# Substitutions in a minibinder against the YjcQ protein

The target is the YjcQ protein from Negativicutes.

Target sequence: MANFKLIYQILSLLDKYLDYDEPDWDKLSAENFKVSEKRFVSIMIMLYEAGYIDGIDIIHLGGNERDLKYIDPSITLKGLEYLEQNDLMHKAYRLLKGIKDVTPGA

Starting binder sequence: SIVYIYFRLAKKVISTTKLVIKYLKDGKNREKYELYASRLIKYTRMAIQAFALILIRYREAHGIEDEDTEILKALADFFQ

The two are predicted to dock like this:
Amino acid sequence: MANFKLIYQILSLLDKYLDYDEPDWDKLSAENFKVSEKRFVSIMIMLYEAGYIDGIDIIHLGGNERDLKYIDPSITLKGLEYLEQNDLMHKAYRLLKGIKDVTPGA
Amino acid sequence: SIVYIYFRLAKKVISTTKLVIKYLKDGKNREKYELYASRLIKYTRMAIQAFALILIRYREAHGIEDEDTEILKALADFFQ
Repeated sequence: MANFKLIYQILSLLDKYLDYDEPDWDKLSAENFKVSEKRFVSIMIMLYEAGYIDGIDIIHLGGNERDLKYIDPSITLKGLEYLEQNDLMHKAYRLLKGIKDVTPGA
Repeated sequence: SIVYIYFRLAKKVISTTKLVIKYLKDGKNREKYELYASRLIKYTRMAIQAFALILIRYREAHGIEDEDTEILKALADFFQ
């Protein structure tokens, strides 16, 4: 559940930024999504390796640690279609919780 | 829908082309020119991939399994 929320947040941000000329990449951060740096980097790498995002470089630190370099982060076609398939699930989740509409990317 | 995504990408190709032309004529901001040129290539590849997928899905939905469908699949994979 926590991983799905983070995945949705990352892809939704990049989907929003597809329509922008100058995105604010400071928003693509563990701090903004209120998760640990280790979890954020792990999920970003997973999304990259699965082909949902691109425009990043994976930097291998000593040992097993990895970090990210932002070249020009972007959602892929696969990521866009994934979001469409899961948008109904997100709307259903909000309806069940009785939460007021928080418009993604508006 | 993949058709809606295609039109978003096509629109982005057009707007990014305008930015590339702007910075080419300016000649004074190489970093911006290179950024938008790189984005133009990326959005064009994504648009071609999306259009190929539209055609593939139409042909499969109508039982069309021929060499042209296989060429479209190879094209989509090439631009992934």

Every structure and binding effect described here is a computational prediction, not a measurement.

## Y36F

Y36F, in binder helix 2, is predicted to weaken binding greatly relative to the starting design, which serves as the template until a mutant outranks it. Binder Tyr36 hydrogen bonds to the backbone of target Asp21, whereas the mutant has no reliable binding pose. Phenylalanine lacks only the hydroxyl, which suggests that this hydrogen bond helps anchor the binder.

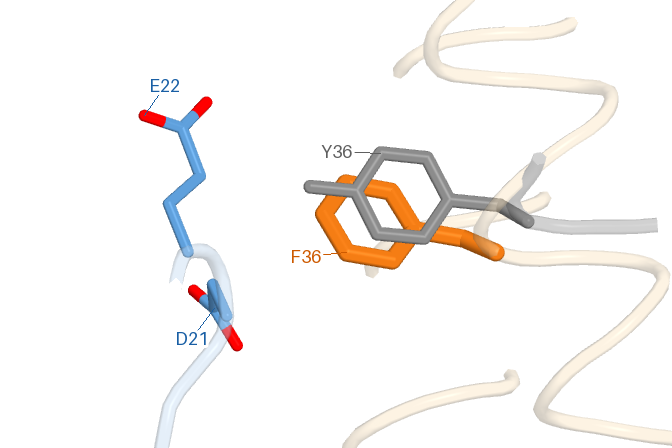
Y36F is shown near target Asp21 and Glu22, with the old side chain gray, the new one orange and target residues blue. In every panel, a dashed line is a polar contact in that particular model; the text follows the consensus of the predictions, so the two can differ.

## R8N/K12L

The helix 1 mutant R8N/K12L ranks far lower than the template. Binder Arg8 forms salt bridges with target Asp15 and Asp19, while binder Lys12 pairs with target Asp21 and hydrogen bonds to the backbone of Leu18 and Tyr20. The mutant cannot be placed with confidence. Losing positive charge beside these aspartates is a likely cause, although the substitutions are not separated here.

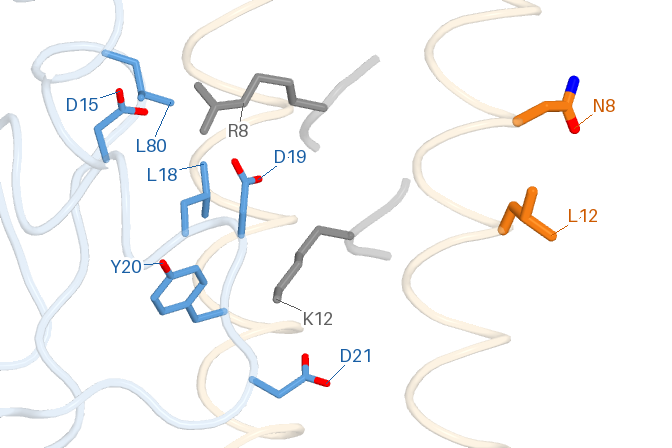
R8N/K12L is laid onto the earlier pose near target Asp15, Leu18, Asp19, Tyr20 and Asp21.

## S15H

S15H, in helix 1, is predicted to improve binding, and this mutant becomes the template. Binder Ser15 makes no lasting contact, whereas histidine rests against target Asp21 and hydrogen bonds to it. The longer polar side chain appears to span a gap that serine cannot. Binder Ile5 also gains contact with target Glu84.

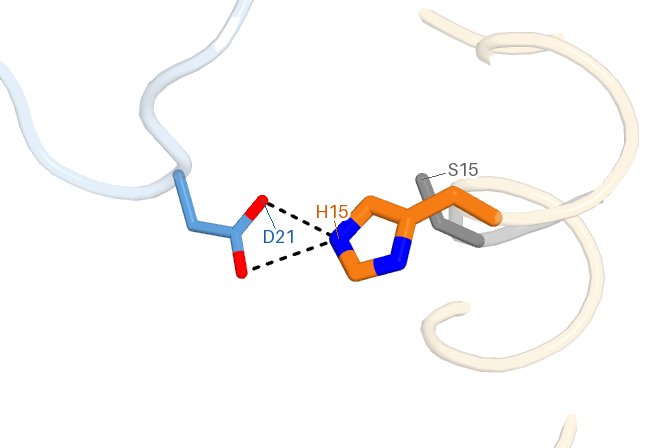
S15H is shown beside target Asp21.

## L19R/K42T

Combining L19R in helix 1 with K42T in helix 2 is predicted to be highly damaging. At binder position 19, packing against target Asp21 gives way to a salt bridge, while threonine loses the hydrogen bond from binder Lys42 to target Ser74. Either that loss outweighs the new charge pair or arginine suits position 19 poorly; the pair leaves this open.

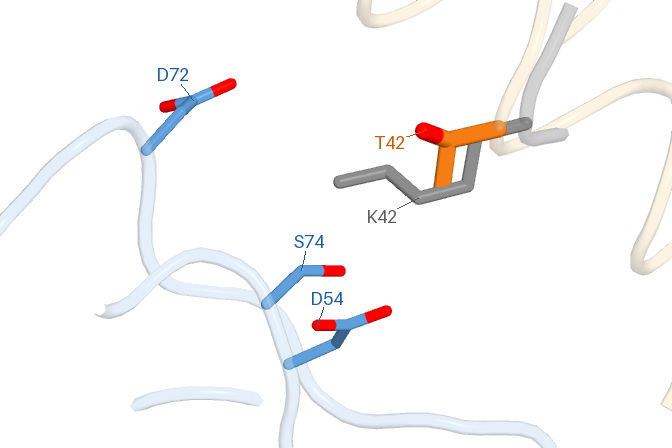
K42T is shown with target Asp54, Asp72 and Ser74.

## R8H/Y43D

R8H/Y43D is predicted to impair binding severely. In the template, binder Arg8 pairs with target Asp15 and Asp19, and binder Tyr43, on helix 2, lies against target Leu18. No dependable pose emerges for the mutant. Histidine is shorter than arginine and mostly neutral, and aspartate puts negative charge where a ring covers a hydrophobic residue, so either could be responsible.

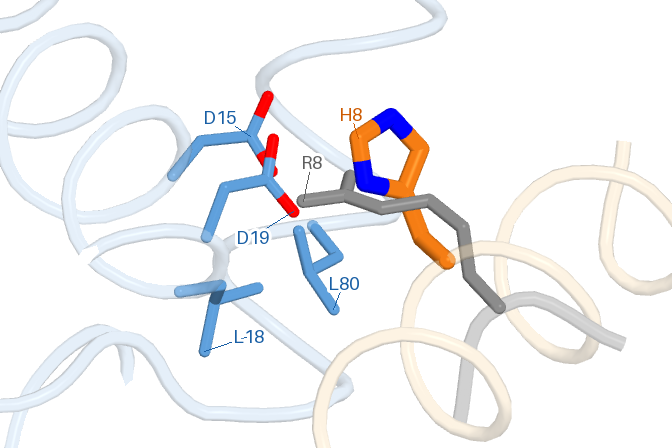
R8H is shown among target Asp15, Leu18, Asp19 and Leu80.

## A50G

A50G, in helix 2, is predicted to be tolerated, ranking about level with the template, and is not carried forward. Binder Ala50 sits against target Leu77, which glycine only grazes. The methyl group therefore seems to contribute little.

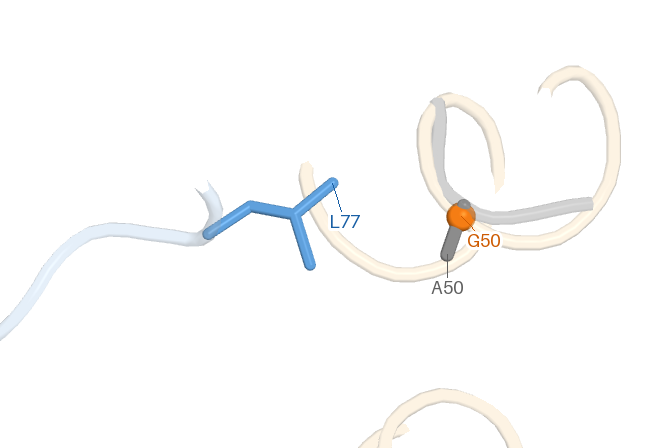
A50G is shown next to target Leu77.

## L35F

The helix 2 mutant L35F ranks lower than the template. Both leucine and phenylalanine lie against target Asp72. In the mutant, binder Arg39 gains contact with target Pro23 and a hydrogen bond to the Tyr20 backbone, and binder Lys42 bonds to the backbone of target Asp72. These gains do not explain the decline.

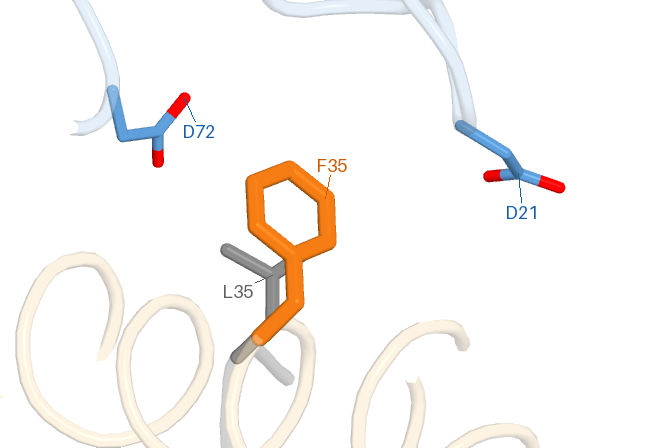
L35F is shown with target Asp21 and Asp72.

## K42R/Q49R

K42R/Q49R, in helix 2, is predicted to strengthen binding, and both substitutions enter the template. Binder Lys42 hydrogen bonds to target Ser74; Arg42 instead rests on that serine and engages target Asp72 through a salt bridge and a backbone hydrogen bond. Binder residue 49 contacts target Leu77 before and after. The new polar contacts make position 42 a plausible source of the gain, but neither substitution is tested alone.

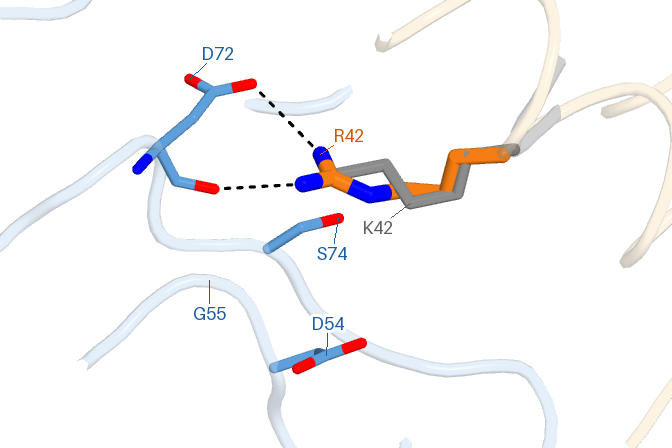
K42R is shown near target Asp54, Gly55, Asp72 and Ser74.

## L24K

L24K, in helix 1, leaves predicted binding essentially unchanged and is not kept. Neither leucine nor lysine makes a persistent contact, so the added charge probably lies too far from the target to matter.

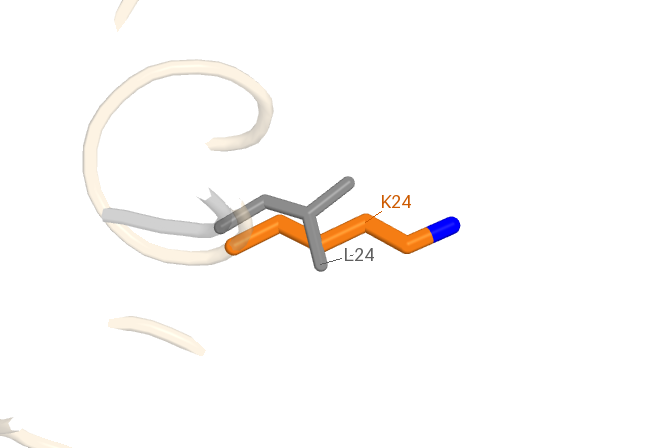
L24K is shown with no target residue close enough to be drawn.

## R8L

R8L is predicted to weaken binding sharply. Binder Arg8 forms salt bridges with target Asp15 and Asp19 and bonds to the Asp15 backbone, whereas leucine merely brushes target Leu18 and Leu80. Binder Lys12 picks up a salt bridge to target Asp19, evidently without compensating. This single substitution supports a need for a long, positive side chain, consistent with the asparagine and histidine mutants.

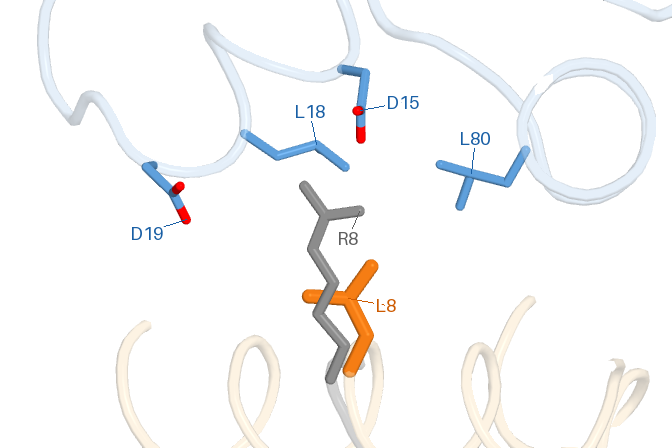
R8L is shown among target Asp15, Leu18, Asp19 and Leu80.

## K12V/R57S

K12V/R57S, which alters helices 1 and 2, ranks far below the template. There, binder Lys12 hydrogen bonds to the backbone of target Leu18, and binder Arg57 forms a salt bridge with target Glu81. The mutant's placement is uncertain. Both replacements are short and uncharged and presumably give up these interactions, but their separate costs are unknown.

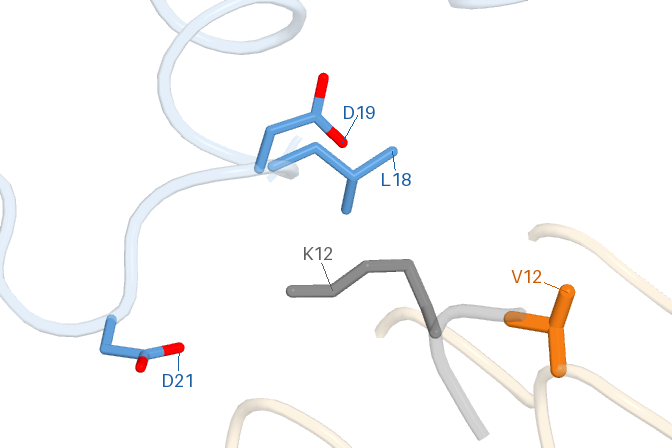
K12V is laid onto the earlier pose beside target Leu18, Asp19 and Asp21.

## L35D/R39V

A large loss of binding is predicted for L35D/R39V, in helix 2. In the template, binder Leu35 touches target Asp72, while binder Arg39 forms a salt bridge with that aspartate and bonds to the backbone of target Asp21. The mutant yields no trustworthy pose. The new aspartate may repel target Asp72, and valine cannot supply arginine's polar contacts; both effects may contribute.

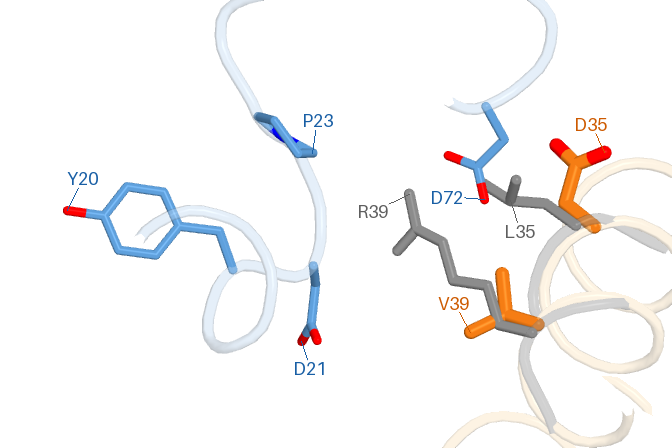
L35D/R39V is laid onto the earlier pose near target Tyr20, Asp21, Pro23 and Asp72.

## K12R

K12R is predicted to be advantageous and joins the template. Where binder Lys12 bonds only to the backbone of target Leu18, arginine lies against both Leu18 and Asp19, hydrogen bonds to their backbones and forms a salt bridge with target Asp21. Its broad guanidinium group keeps the charge and offers more hydrogen bond donors, which likely suits this cluster of carbonyls and carboxylates.

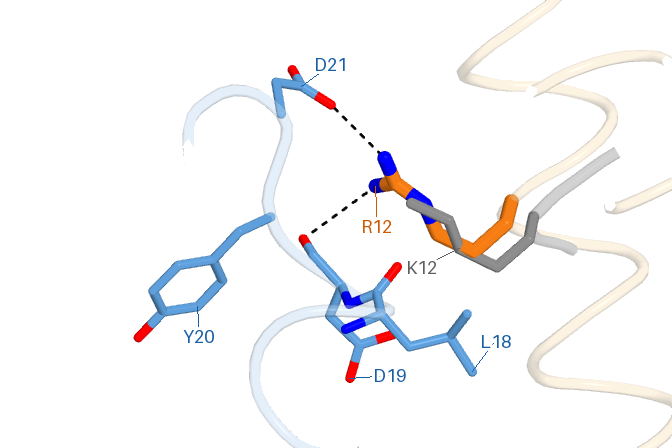
K12R is shown with target Leu18, Asp19, Tyr20 and Asp21.

## I2L

I2L, at the start of helix 1, is predicted to be neutral, and the template keeps isoleucine. Both isomers lean on target Glu81, suggesting that this contact is insensitive to where the side chain branches.

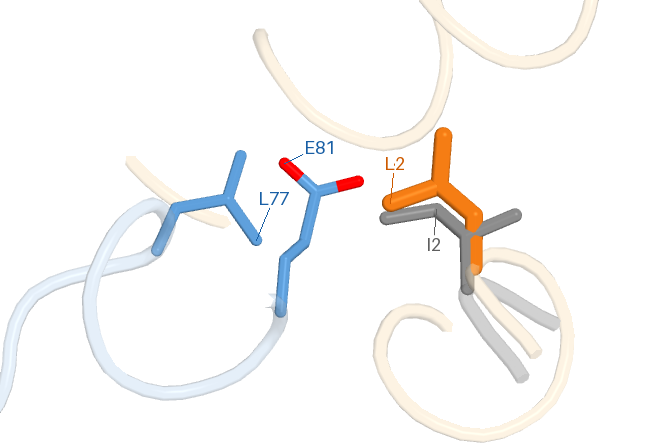
I2L is shown near target Leu77 and Glu81.

## R12L

With R12L, predicted binding falls steeply. Leucine can reproduce neither the hydrogen bonds from binder Arg12 to the backbone of target Leu18 and Asp19 nor its salt bridge with target Asp21, and the mutant lacks a well-defined pose. Together with the paired mutants carrying leucine or valine here, this suggests that hydrophobic bulk cannot replace a charged donor.

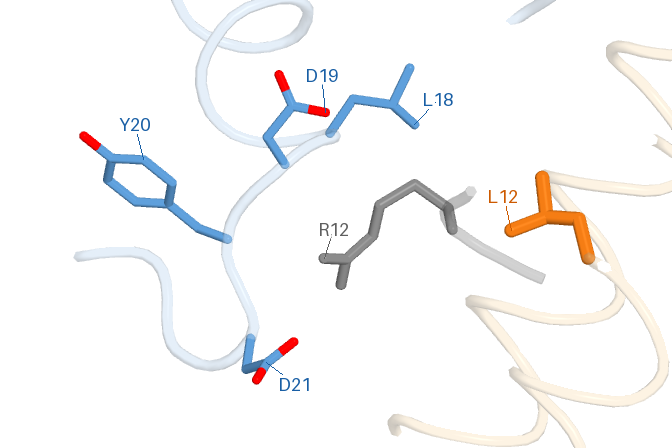
R12L is laid onto the earlier pose beside target Leu18, Asp19, Tyr20 and Asp21.

## L19M/R39Q

L19M/R39Q is predicted to be very damaging. In the template, binder Leu19 rests on target Asp21, and binder Arg39 links the backbone of that residue to target Asp72. The mutant complex cannot be modelled reliably. Methionine is a conservative replacement, whereas glutamine gives up charge and reach, so R39Q is the likelier cause, though it is not isolated.

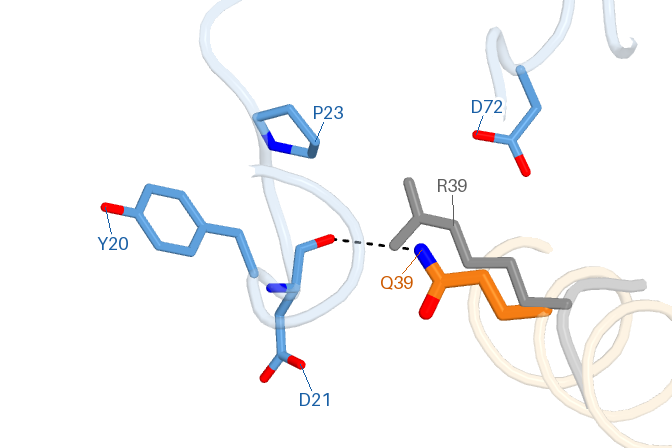
R39Q is shown with target Tyr20, Asp21, Pro23 and Asp72.

## R39Y

R39Y on its own ranks far lower than the template. Tyrosine cannot replace the salt bridge from binder Arg39 to target Asp72, and its rigid ring may also miss the backbone of target Asp21. No convincing pose results. A need for a long, positive side chain would fit the valine and glutamine mutants as well.

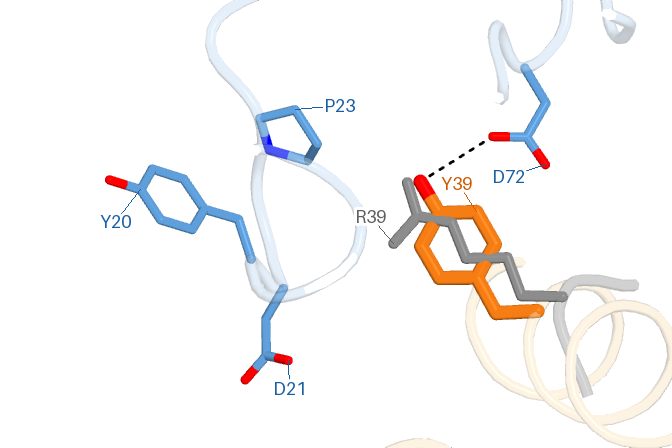
R39Y is shown near target Tyr20, Asp21, Pro23 and Asp72.

## M46Y

M46Y, in helix 2, is predicted to impair binding greatly. Binder Met46 fits against target Thr76, but with tyrosine the binder's position becomes uncertain. A site that accepts slender, flexible methionine may have no room for an aromatic ring.

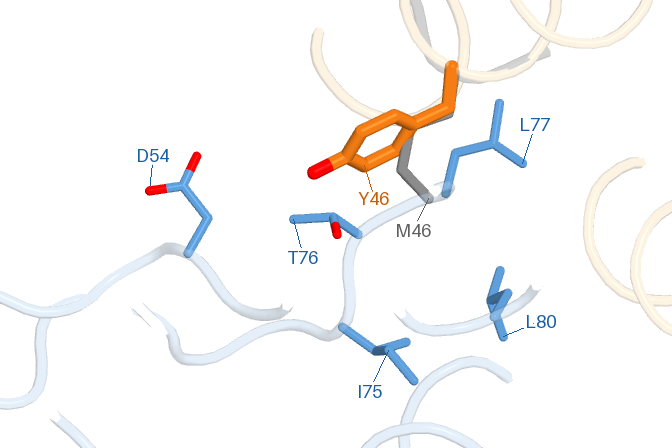
M46Y is laid onto the earlier pose near target Ile75, Thr76, Leu77 and Leu80.

## I2K/M46F

I2K/M46F ranks much lower than the template. Lysine loses the contact of binder Ile2 with target Glu81, and binder Phe46 meets target Leu77 rather than Thr76 as the pose shifts. Binder Arg8 loses its salt bridge to target Asp19, and binder Arg12 its backbone hydrogen bonds. Binder Lys11 now pairs with target Asp19, and binder Glu31 with target Lys69, although it also nears the like charge of target Asp57. Displacement by the ring would agree with M46Y, but I2K may contribute.

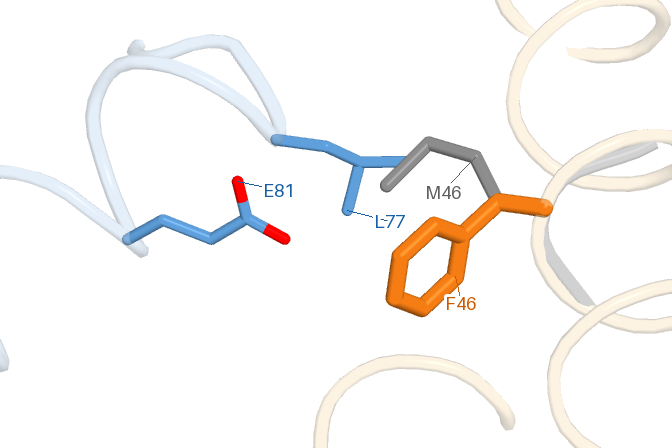
M46F is shown near target Leu77 and Glu81, with the old binder laid onto the new pose.

## Final design

The best design carries K12R/S15H/K42R/Q49R and ranks far higher than the starting binder, with a confidently predicted interface.

Final binder sequence: SIVYIYFRLAKRVIHTTKLVIKYLKDGKNREKYELYASRLIRYTRMAIRAFALILIRYREAHGIEDEDTEILKALADFFQ

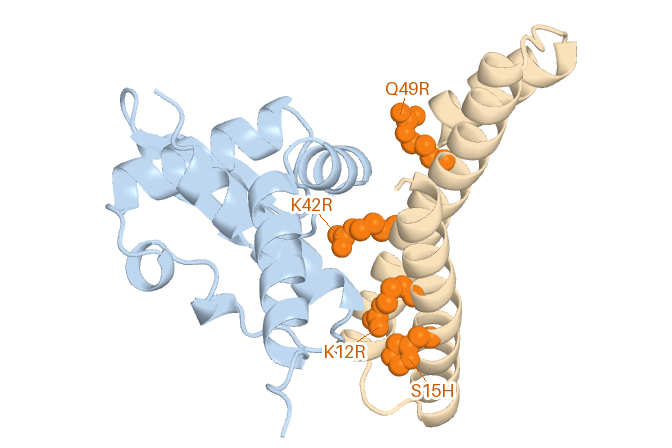
The whole final complex is shown with the target pale blue, the binder pale orange and side chains that differ from the start as orange spheres.

## What this target wants from a binder

The predictions favor long, positive side chains that reach both the target's aspartates and its backbone. On binder helix 1, Arg8 engages target Asp15 and Asp19, and Arg12, preferred over lysine, engages target Leu18, Asp19 and Asp21. On helix 2, Arg39 links target Asp21 and Asp72. Binder Arg42 also binds target Asp72 in the model, though its benefit is seen only together with Arg49. Hydrogen bonds to target Asp21 are favored too, from histidine at binder position 15 and tyrosine at 36.

Beside this polar network, the predictions favor flexible methionine at binder position 46, against target Thr76, and leucine over phenylalanine at 35. Binder Leu19, Tyr43 and Arg57 are prudent to keep, although each is changed only in a pair. I2L, L24K and A50G make little difference. The changes to avoid, on these predictions, are removing the positive charge at binder positions 8, 12 or 39, dropping the hydroxyl at 36, and placing an aromatic ring at 46.